Side-chain edits to a nanobody against a transposase zinc-finger domain-containing protein

The target was the transposase IS204/IS1001/IS1096/IS1165 zinc-finger domain-containing protein from Methanoregulaceae.

Target sequence, possibly a single domain: MIDNPKENAKNVPRTIARKYLVPNMLVDIIQSAICGFEGKKFENLASCPFCRGEVTGYDYKKRHFASIIGPGGTRTIEVHVKRFSCRQCGRISAAEAPFYPDTRVGRPVVDLCITLSEKMPYHRTARVLEQMGLAIDRGSVRNYARRDIGPIPCTDIYGFRIPMSVITLSLYPRGG

Starting nanobody, numbered sequentially along the chain: EVQLVESGGGLVQAGGSLRLSCVASGIGANVDAMAWYRQPPGNERDWVATILGDRTYYADSVKGRFTVSRDNAKNTLYLQMNSLEPEDTATYYCWDLLRKIWGQGTLVTVSS

In silico complex, binder last:
């Protein structure tokens, strides 16, 4: 039984049409940079930001840093941020940590939202980030991509603008 | 202030081999995050290979035939090209991903 070549071509499952090709290199870079934060502790606060008084340790708070898409589904990358009590004014302040104000993800994720959205619509940015293994919805991408946080140094990799800080994090995932 | 200089290009017959070098010089030079690109005659630059720390990545068209490596003591990036095909004919450029600088390029011509 010899198949008709024309019918075979029509009956062969077509690969899913791709609007964007994200190379494994970018997936590895993003995953390495983000996963390096898992469980990381941020404990630096020199003095009370309100009165400059001496601070002492108070507690640790867990903060959501990113959501990663993996083989078993989505998992959360969390960091630990130490809080301090001021001996002079009694106020509670958090250690320096890699978050912009009023964000629910780490700076590298916000930076990616901003830099990728310079060249593409927010829904395309969200799909590209998902292909890179980051779970983030289009509404969050729009919220973060519209922020004015100043210039973000970037490099071009395979047609994508990637923050140079992400490359550095991928190179040195344990910052010491 | 960092400069990149490629060398090692030339004319080679199909099936042959070449090793390209890219020397980084200047204050603060290193080859930690580097890539090779190539520009075939009349075409855009195409990505060839990237090295990031101890990780390497290759375009499908060169995988198995090309190997990127470096010598940190010499601040030198290498591209070993084996089993060369006429389609590999191009000017080859090294690229520093973090400093965003190109070398001047070195021409590789593969004859059939």
């Amino acid at each position: 039984m010899i198949d008709n070549p024309k019918e075979n071509a029509k009956n062969v499952p077509r690969t899913i049409a791709r609007k964007y090709l994200v190379p494994n290199m970018l997936v590895d870079i993003i995953q390495s940079a983000i996963c390096g934060f898992e469980g990381k502790k941020f404990e630096n606060l020199a003095s009370c930001p309100f009165c400059r008084g001496e601070v002492t340790g108070y507690d640790y708070k867990k903060r959501h840093f990113a959501s990663i898409i993996g083989p078993g589904g989505t998992r959360t990358i969390e960091v630990h941020v130490k809080r301090f009590s001021c001996r002079q004014c009694g106020r509670i302040s958090a250690a320096e940590a890699p978050f912009y104000p009023d964000t629910r993800v780490g700076r590298p994720v916000v930076d990616l939202c901003i830099t990728l959205s310079e060249k593409m619509p927010y829904h395309r940015t969200a799909r590209v980030l998902e292909q890179m293994g980051l779970a983030i919805d289009r509404g969050s991408v729009r919220n973060y991509a519209r922020r004015d946080i100043g210039p973000i140094p970037c490099t071009d990799i395979y047609g994508f603008r990637i923050p140079m800080s992400v490359i550095t994090l991928s190179l040195y995932p344990r910052g010491g | 202030e960092v400069q990149l200089v490629e060398s090692g290009g030339g004319l080679v017959q199909a099936g042959g081999s070449l090793r390209l070098s890219c020397v980084a010089s200047g204050i603060g030079a290193n080859v930690d995050a580097m890539a090779w690109y190539r520009q075939p005659p009349g075409n855009e630059r195409d990505w060839v290979a990237t090295i990031l720390g101890d990780r390497t990545y290759y375009a499908d068209s060169v995988k198995g035939r090309f190997t990127v490596s470096r010598d940190n003591a010499k601040n030198t990036l290498y591209l070993q090209m084996n089993s060369l095909e006429p389609e590999d004919t191009a000017t080859y450029y090294c690229w520093d991903l973090l400093r965003k600088i190109w070398g001047q390029g070195t021409l590789v011509t593969v004859s059939s």

All structures and outcomes below are computational predictions, untested by experiment.

Trial 1 combined G53R in CDR2 with K100Q in CDR3, and the pair was predicted to bind better than the starting design. Gly53 had only grazed target Leu171, whereas Arg53 hydrogen-bonded to that residue's backbone and lay against both it and target Tyr172. Gln100, like the lysine before it, bonded to the backbone of target Cys154 and touched target Thr155. Binder Ala33 and Leu98 gained contact with target Leu171, while binder Leu97 lost its backbone hydrogen bond to Thr155. Neither edit could be credited separately, and both passed into the incumbent, the best design so far.

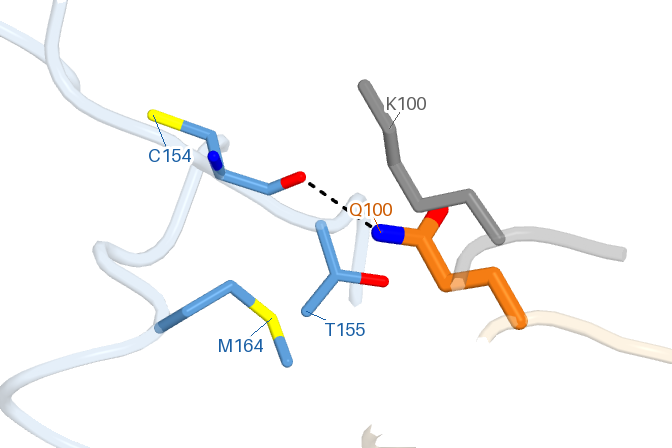
K100Q beside target Cys154, Thr155 and Met164, with the old side chain gray, the new one orange and target residues blue. Each close-up shows one of several predicted models, with close polar atoms joined by dashes; the text goes by what most predictions agree on, which may be fewer bonds.

Trial 2, D32Y in CDR1, was strongly disfavored by the calculation. Binder Asp32 had both touched and hydrogen-bonded to target Tyr172. The tyrosine rested against target Leu171 and Tyr172 without that bond. Binder Arg53 also lost contact with Tyr172, and binder Arg55 lost a hydrogen bond to target Ser170. Aromatic packing was apparently a poor substitute for a small hydrogen-bond acceptor.

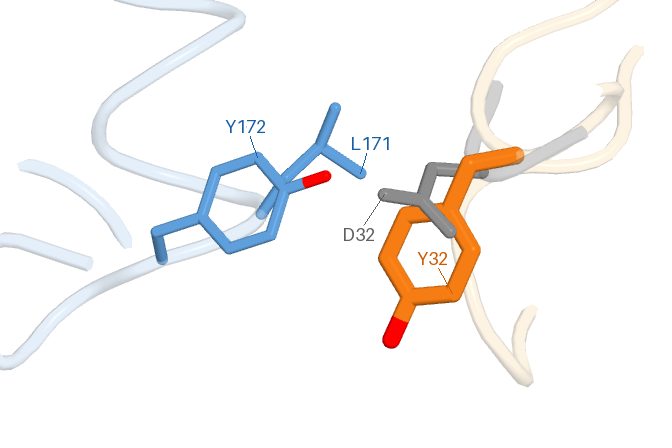
D32Y beside target Leu171 and Tyr172.

In trial 3, L97I in CDR3 gave a better predicted binder. The incumbent's Leu97 had merely brushed target Thr155, Ile157 and Met164. In a shifted pose, Ile97 packed against the strand residues Thr155 and Ile157 and restored the backbone hydrogen bond to Thr155, although binder Asp32 kept only its hydrogen bond to target Tyr172. Isoleucine branches close to the backbone and favors an extended conformation, which may suit a position alongside a strand. The edit joined G53R and K100Q in the incumbent.

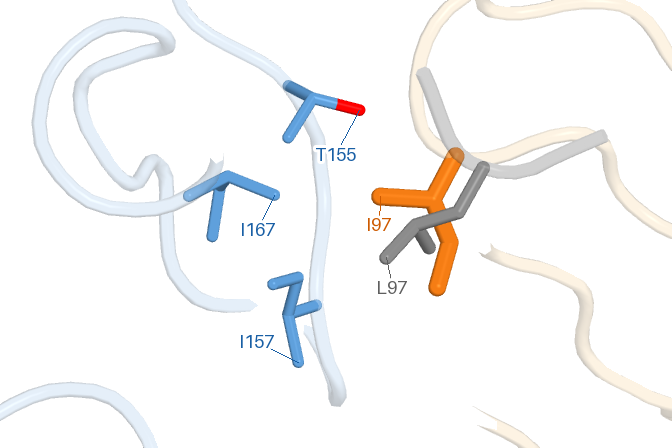
L97I with target Thr155, Ile157 and Ile167.

Trial 4 made I97F at the same position and was predicted to bind much worse. Phe97 touched target Ile157 and Ile167, but the pose moved, and the packing and backbone bond with target Thr155 disappeared. Binder Arg55 also lost a bond to target Ser170. The ring was probably too bulky to let the backbone sit against the strand, and Ile97 was retained.

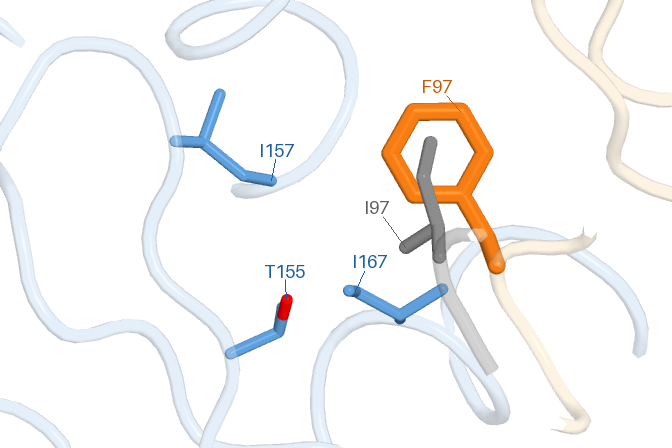
I97F with target Thr155, Ile157 and Ile167.

The CDR2 edit R55Q, in trial 5, produced a far poorer predicted binder. Arg55 had bridged two target helices, hydrogen-bonding to target Ser32 and to the side chain and backbone of target Ser170. Gln55 made no stable contact, presumably because it lacked arginine's reach and multiple donor groups. The pose shifted, and binder Ile97 left target Ile157 while binder Leu98 met target Ile167.

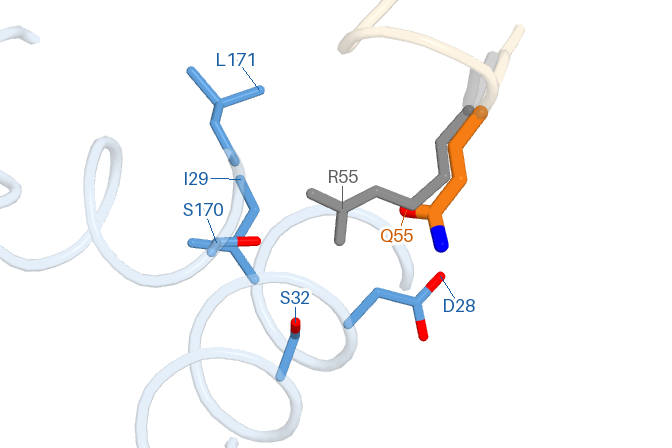
R55Q with target Asp28, Ile29, Ser32, Ser170 and Leu171.

Trial 6 paired D32A in CDR1 with Y57S in CDR2, and the calculation strongly disfavored it. In the incumbent, Asp32 bonded to target Tyr172, while Tyr57 lay against the target's helical Met25 and Asp28 and hydrogen-bonded to the latter. The variant could not be placed reliably on the target. Removing the carboxylate and the phenol ring plausibly cost those interactions, but the two effects could not be separated.

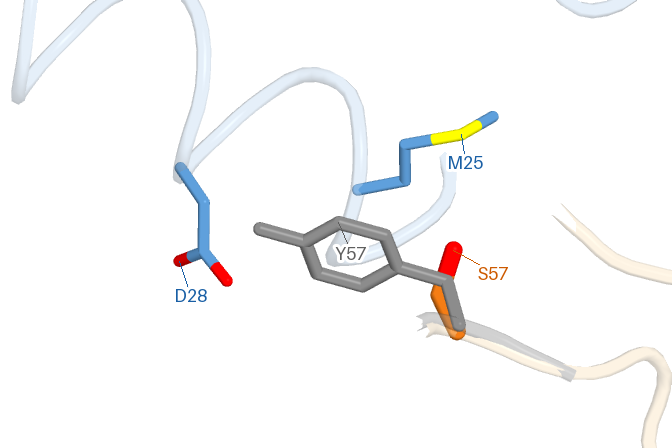
Y57S, overlaid on the incumbent's pose, with target Met25 and Asp28.

With Q100D in CDR3, trial 7 was predicted to bind far worse. Gln100 had bonded to the backbone of target Cys154 and touched target Thr155, and no dependable pose emerged for its replacement. Aspartate is shorter, negatively charged and normally unable to donate a side-chain hydrogen bond, so it may have been unable to make the link that both lysine and glutamine had formed.

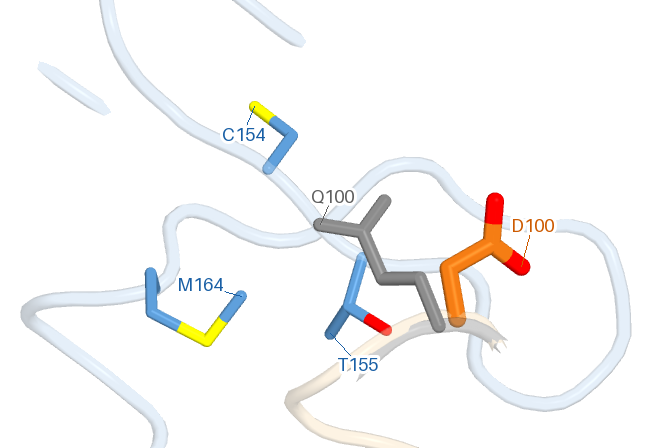
Q100D, overlaid on the incumbent's pose, with target Cys154, Thr155 and Met164.

Trial 8 introduced T50N and L52M in CDR2 and yielded a much poorer predicted binder. Asn50 still touched target Met25, and Met52 kept leucine's partners, target Ile29 and Leu171. Elsewhere, binder Ile97 stopped packing against target Thr155, and binder Leu98 reached target Ile167. These modest differences did not explain so large a decline or show which edit caused it.

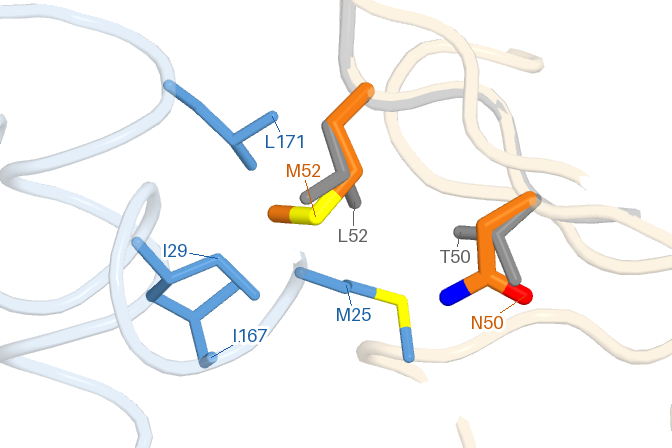
T50N and L52M with target Met25, Ile29, Ile167 and Leu171, the incumbent overlaid on the new pose.

In trial 9, R55L was heavily disfavored by the calculation. Leucine's nonpolar side chain could not replace arginine's hydrogen bonds to target Ser32 and Ser170, and it found no lasting contact of its own. As the pose moved, binder Ile97 lost its backbone bond and its packing along target Thr155 and Ile157. A new contact between binder Leu98 and target Ile167 evidently did not compensate.

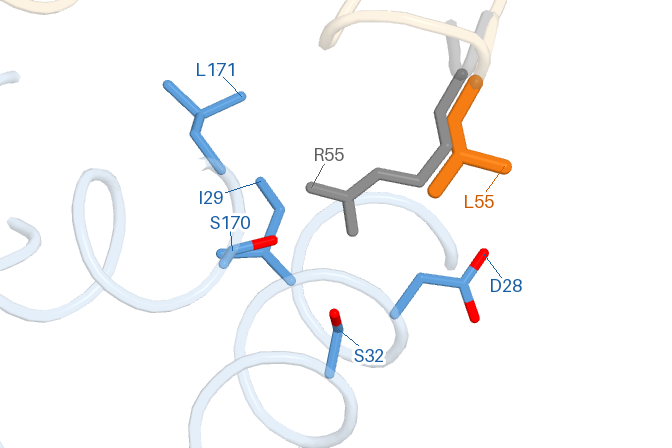
R55L with target Asp28, Ile29, Ser32, Ser170 and Leu171.

Trial 10 combined the reversion R53G with Q100I and was predicted to bind much worse. Its placement on the target was uncertain. Glycine removed the side chain that had engaged target Leu171 and Tyr172, and isoleucine had no polar group to offer the backbone of target Cys154. Either loss, or both, could have been responsible.

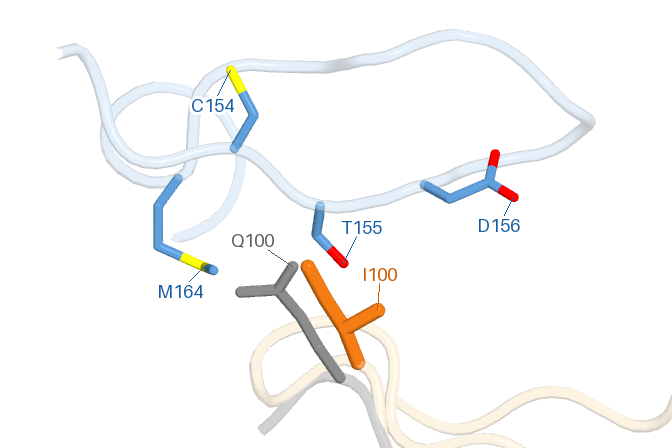
Q100I, overlaid on the incumbent's pose, with target Cys154, Thr155, Asp156 and Met164.

Trial 11, R55S, gave a far poorer predicted binder than the incumbent. The bonds to target Ser32 and Ser170 vanished, Ser55 had no persistent partner, and binder Arg53 came away from target Tyr172. As with glutamine, polarity alone seemed insufficient without arginine's length and charged tip.

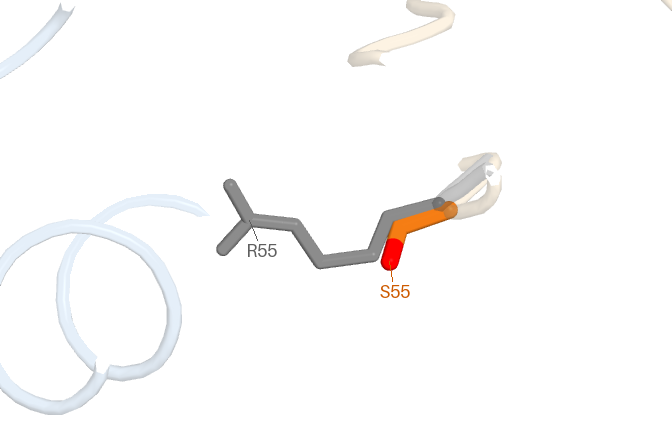
R55S, the incumbent overlaid on the new pose, with no target residue near enough to draw.

The calculation also weighed D32Y together with R53G, in trial 12, and strongly disfavored the pair. Tyr32 only skimmed target Leu171 and Tyr172, and Gly53 scarcely met Leu171, so neither position kept its hydrogen bond. Binder Ala33 and Leu98 left Leu171, with Leu98 meeting target Ile167 instead, and binder Arg55 lost a bond to target Ser170. D32Y alone had been strongly disfavored in an earlier incumbent, leaving the share of R53G unclear.

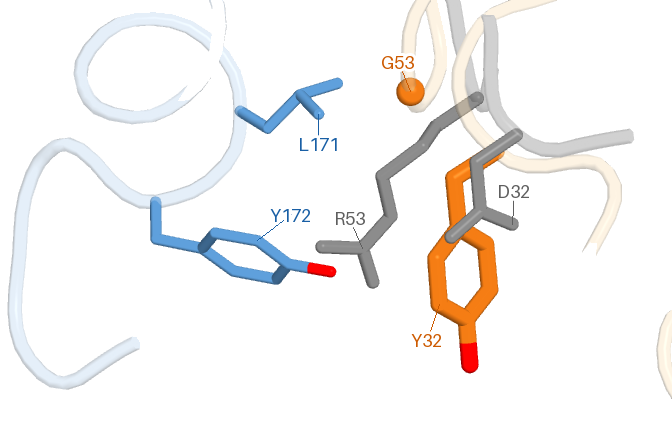
D32Y and R53G with target Leu171 and Tyr172.

In trial 13, the D32S variant was predicted to bind worse. The new serine made only glancing contact with target Leu171 and Tyr172 and lacked aspartate's hydrogen bond to the latter. Binder Leu98 exchanged target Leu171 for Ile167. The decline was milder than with tyrosine, suggesting that the bond mattered and that bulk carried a further cost.

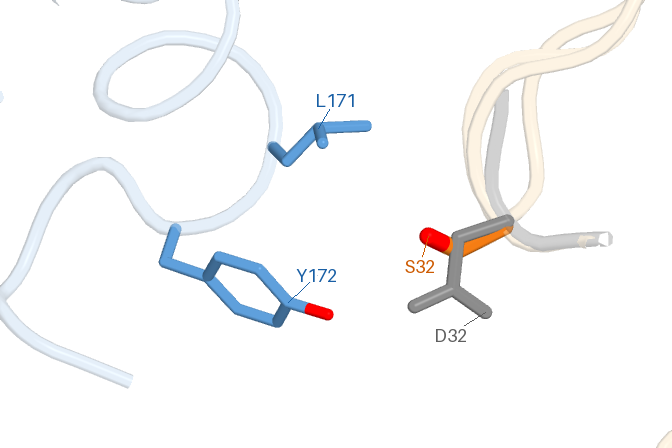
D32S with target Leu171 and Tyr172.

Trial 14 tested Y57F, which made a much poorer predicted binder. Phe57 preserved the packing against target Met25 and Asp28 but, having no hydroxyl, lost the hydrogen bond to Asp28. The pose shifted, binder Arg55 formed a salt bridge with Asp28, and binder Leu98 touched target Ile167. The decline despite these gains suggested that the hydroxyl helped set the binder's orientation.

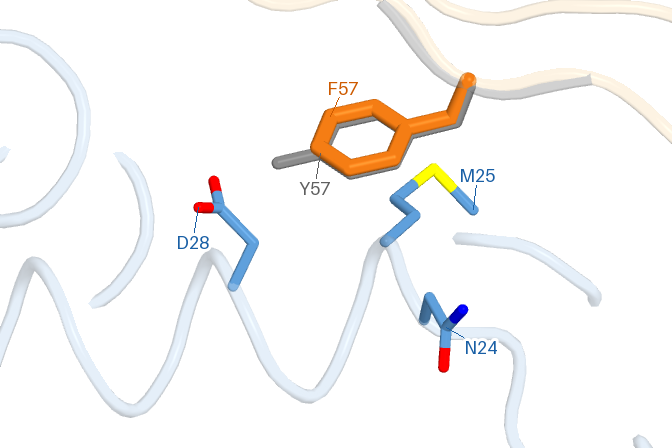
Y57F with target Asn24, Met25 and Asp28, the incumbent overlaid on the new pose.

Q100W, in trial 15, was strongly disfavored by the calculation. No reliable arrangement of the complex was found. The large, rigid indole may not have fitted where the binder's flexible glutamine had lain against target Thr155 and reached the backbone of target Cys154.

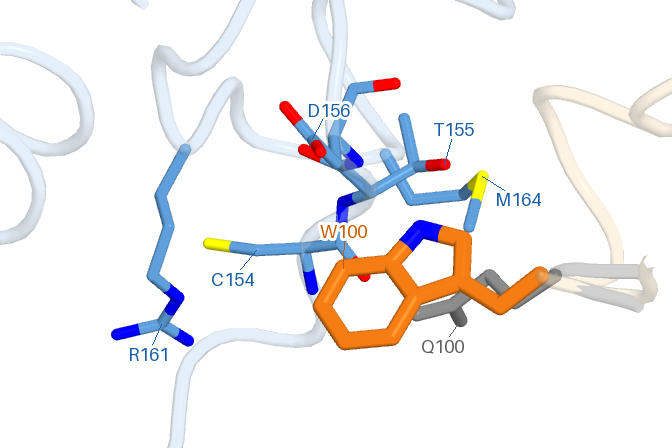
Q100W, overlaid on the incumbent's pose, with target Cys154, Thr155, Asp156, Arg161 and Met164.

Trial 16 joined Y57L to Q100N and was predicted to bind far worse. This variant also lacked a trustworthy pose. Leucine had neither the ring nor the hydroxyl that had engaged target Met25 and Asp28, while asparagine kept glutamine's amide on a shorter arm that perhaps fell short of target Cys154. Neither edit was tested alone, and the incumbent stood.

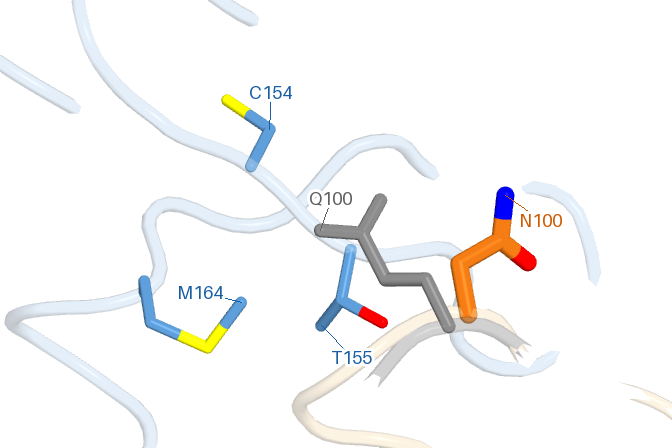
Q100N, overlaid on the incumbent's pose, with target Cys154, Thr155 and Met164.

The best design overall was that of trial 3, carrying G53R, L97I and K100Q. It was predicted to bind far better than the starting nanobody, and its interface was modelled with confidence.

Final sequence: EVQLVESGGGLVQAGGSLRLSCVASGIGANVDAMAWYRQPPGNERDWVATILRDRTYYADSVKGRFTVSRDNAKNTLYLQMNSLEPEDTATYYCWDILRQIWGQGTLVTVSS

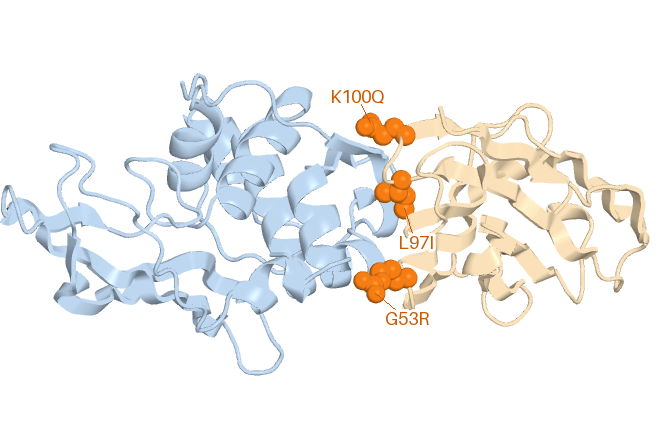
The whole final complex, with the target pale blue, the binder pale orange and side chains that differ from the start as orange spheres.

The predictions favored a binder that combined hydrophobic packing with precisely placed hydrogen bonds. Against the target's helices, they preferred Arg55, reaching target Ser32 and Ser170, and Tyr57, with its ring on target Met25 and its hydroxyl on target Asp28. At target Leu171 and Tyr172, they favored the small acceptor Asp32 and the long donor Arg53, although position 53 was only ever edited alongside another. Along the target's strand, they preferred the compact, branched Ile97 against Thr155 and Ile157, and a long, flexible donor such as Gln100 for the Cys154 backbone. Binder Ala33, Trp47, Thr50, Leu52 and Leu98 covered the target's Met25, Ile29, Tyr158 and Leu171, and binder Trp95 bonded to the backbone of target Asp156.

The calculation disfavored shorter side chains at binder position 55, loss of the hydroxyl at 57, tyrosine or serine at 32, aromatic bulk at 97 or 100, aspartate at 100, and the T50N and L52M pair. Extra contact with target Ile167 never made up for a lost hydrogen bond in these predictions.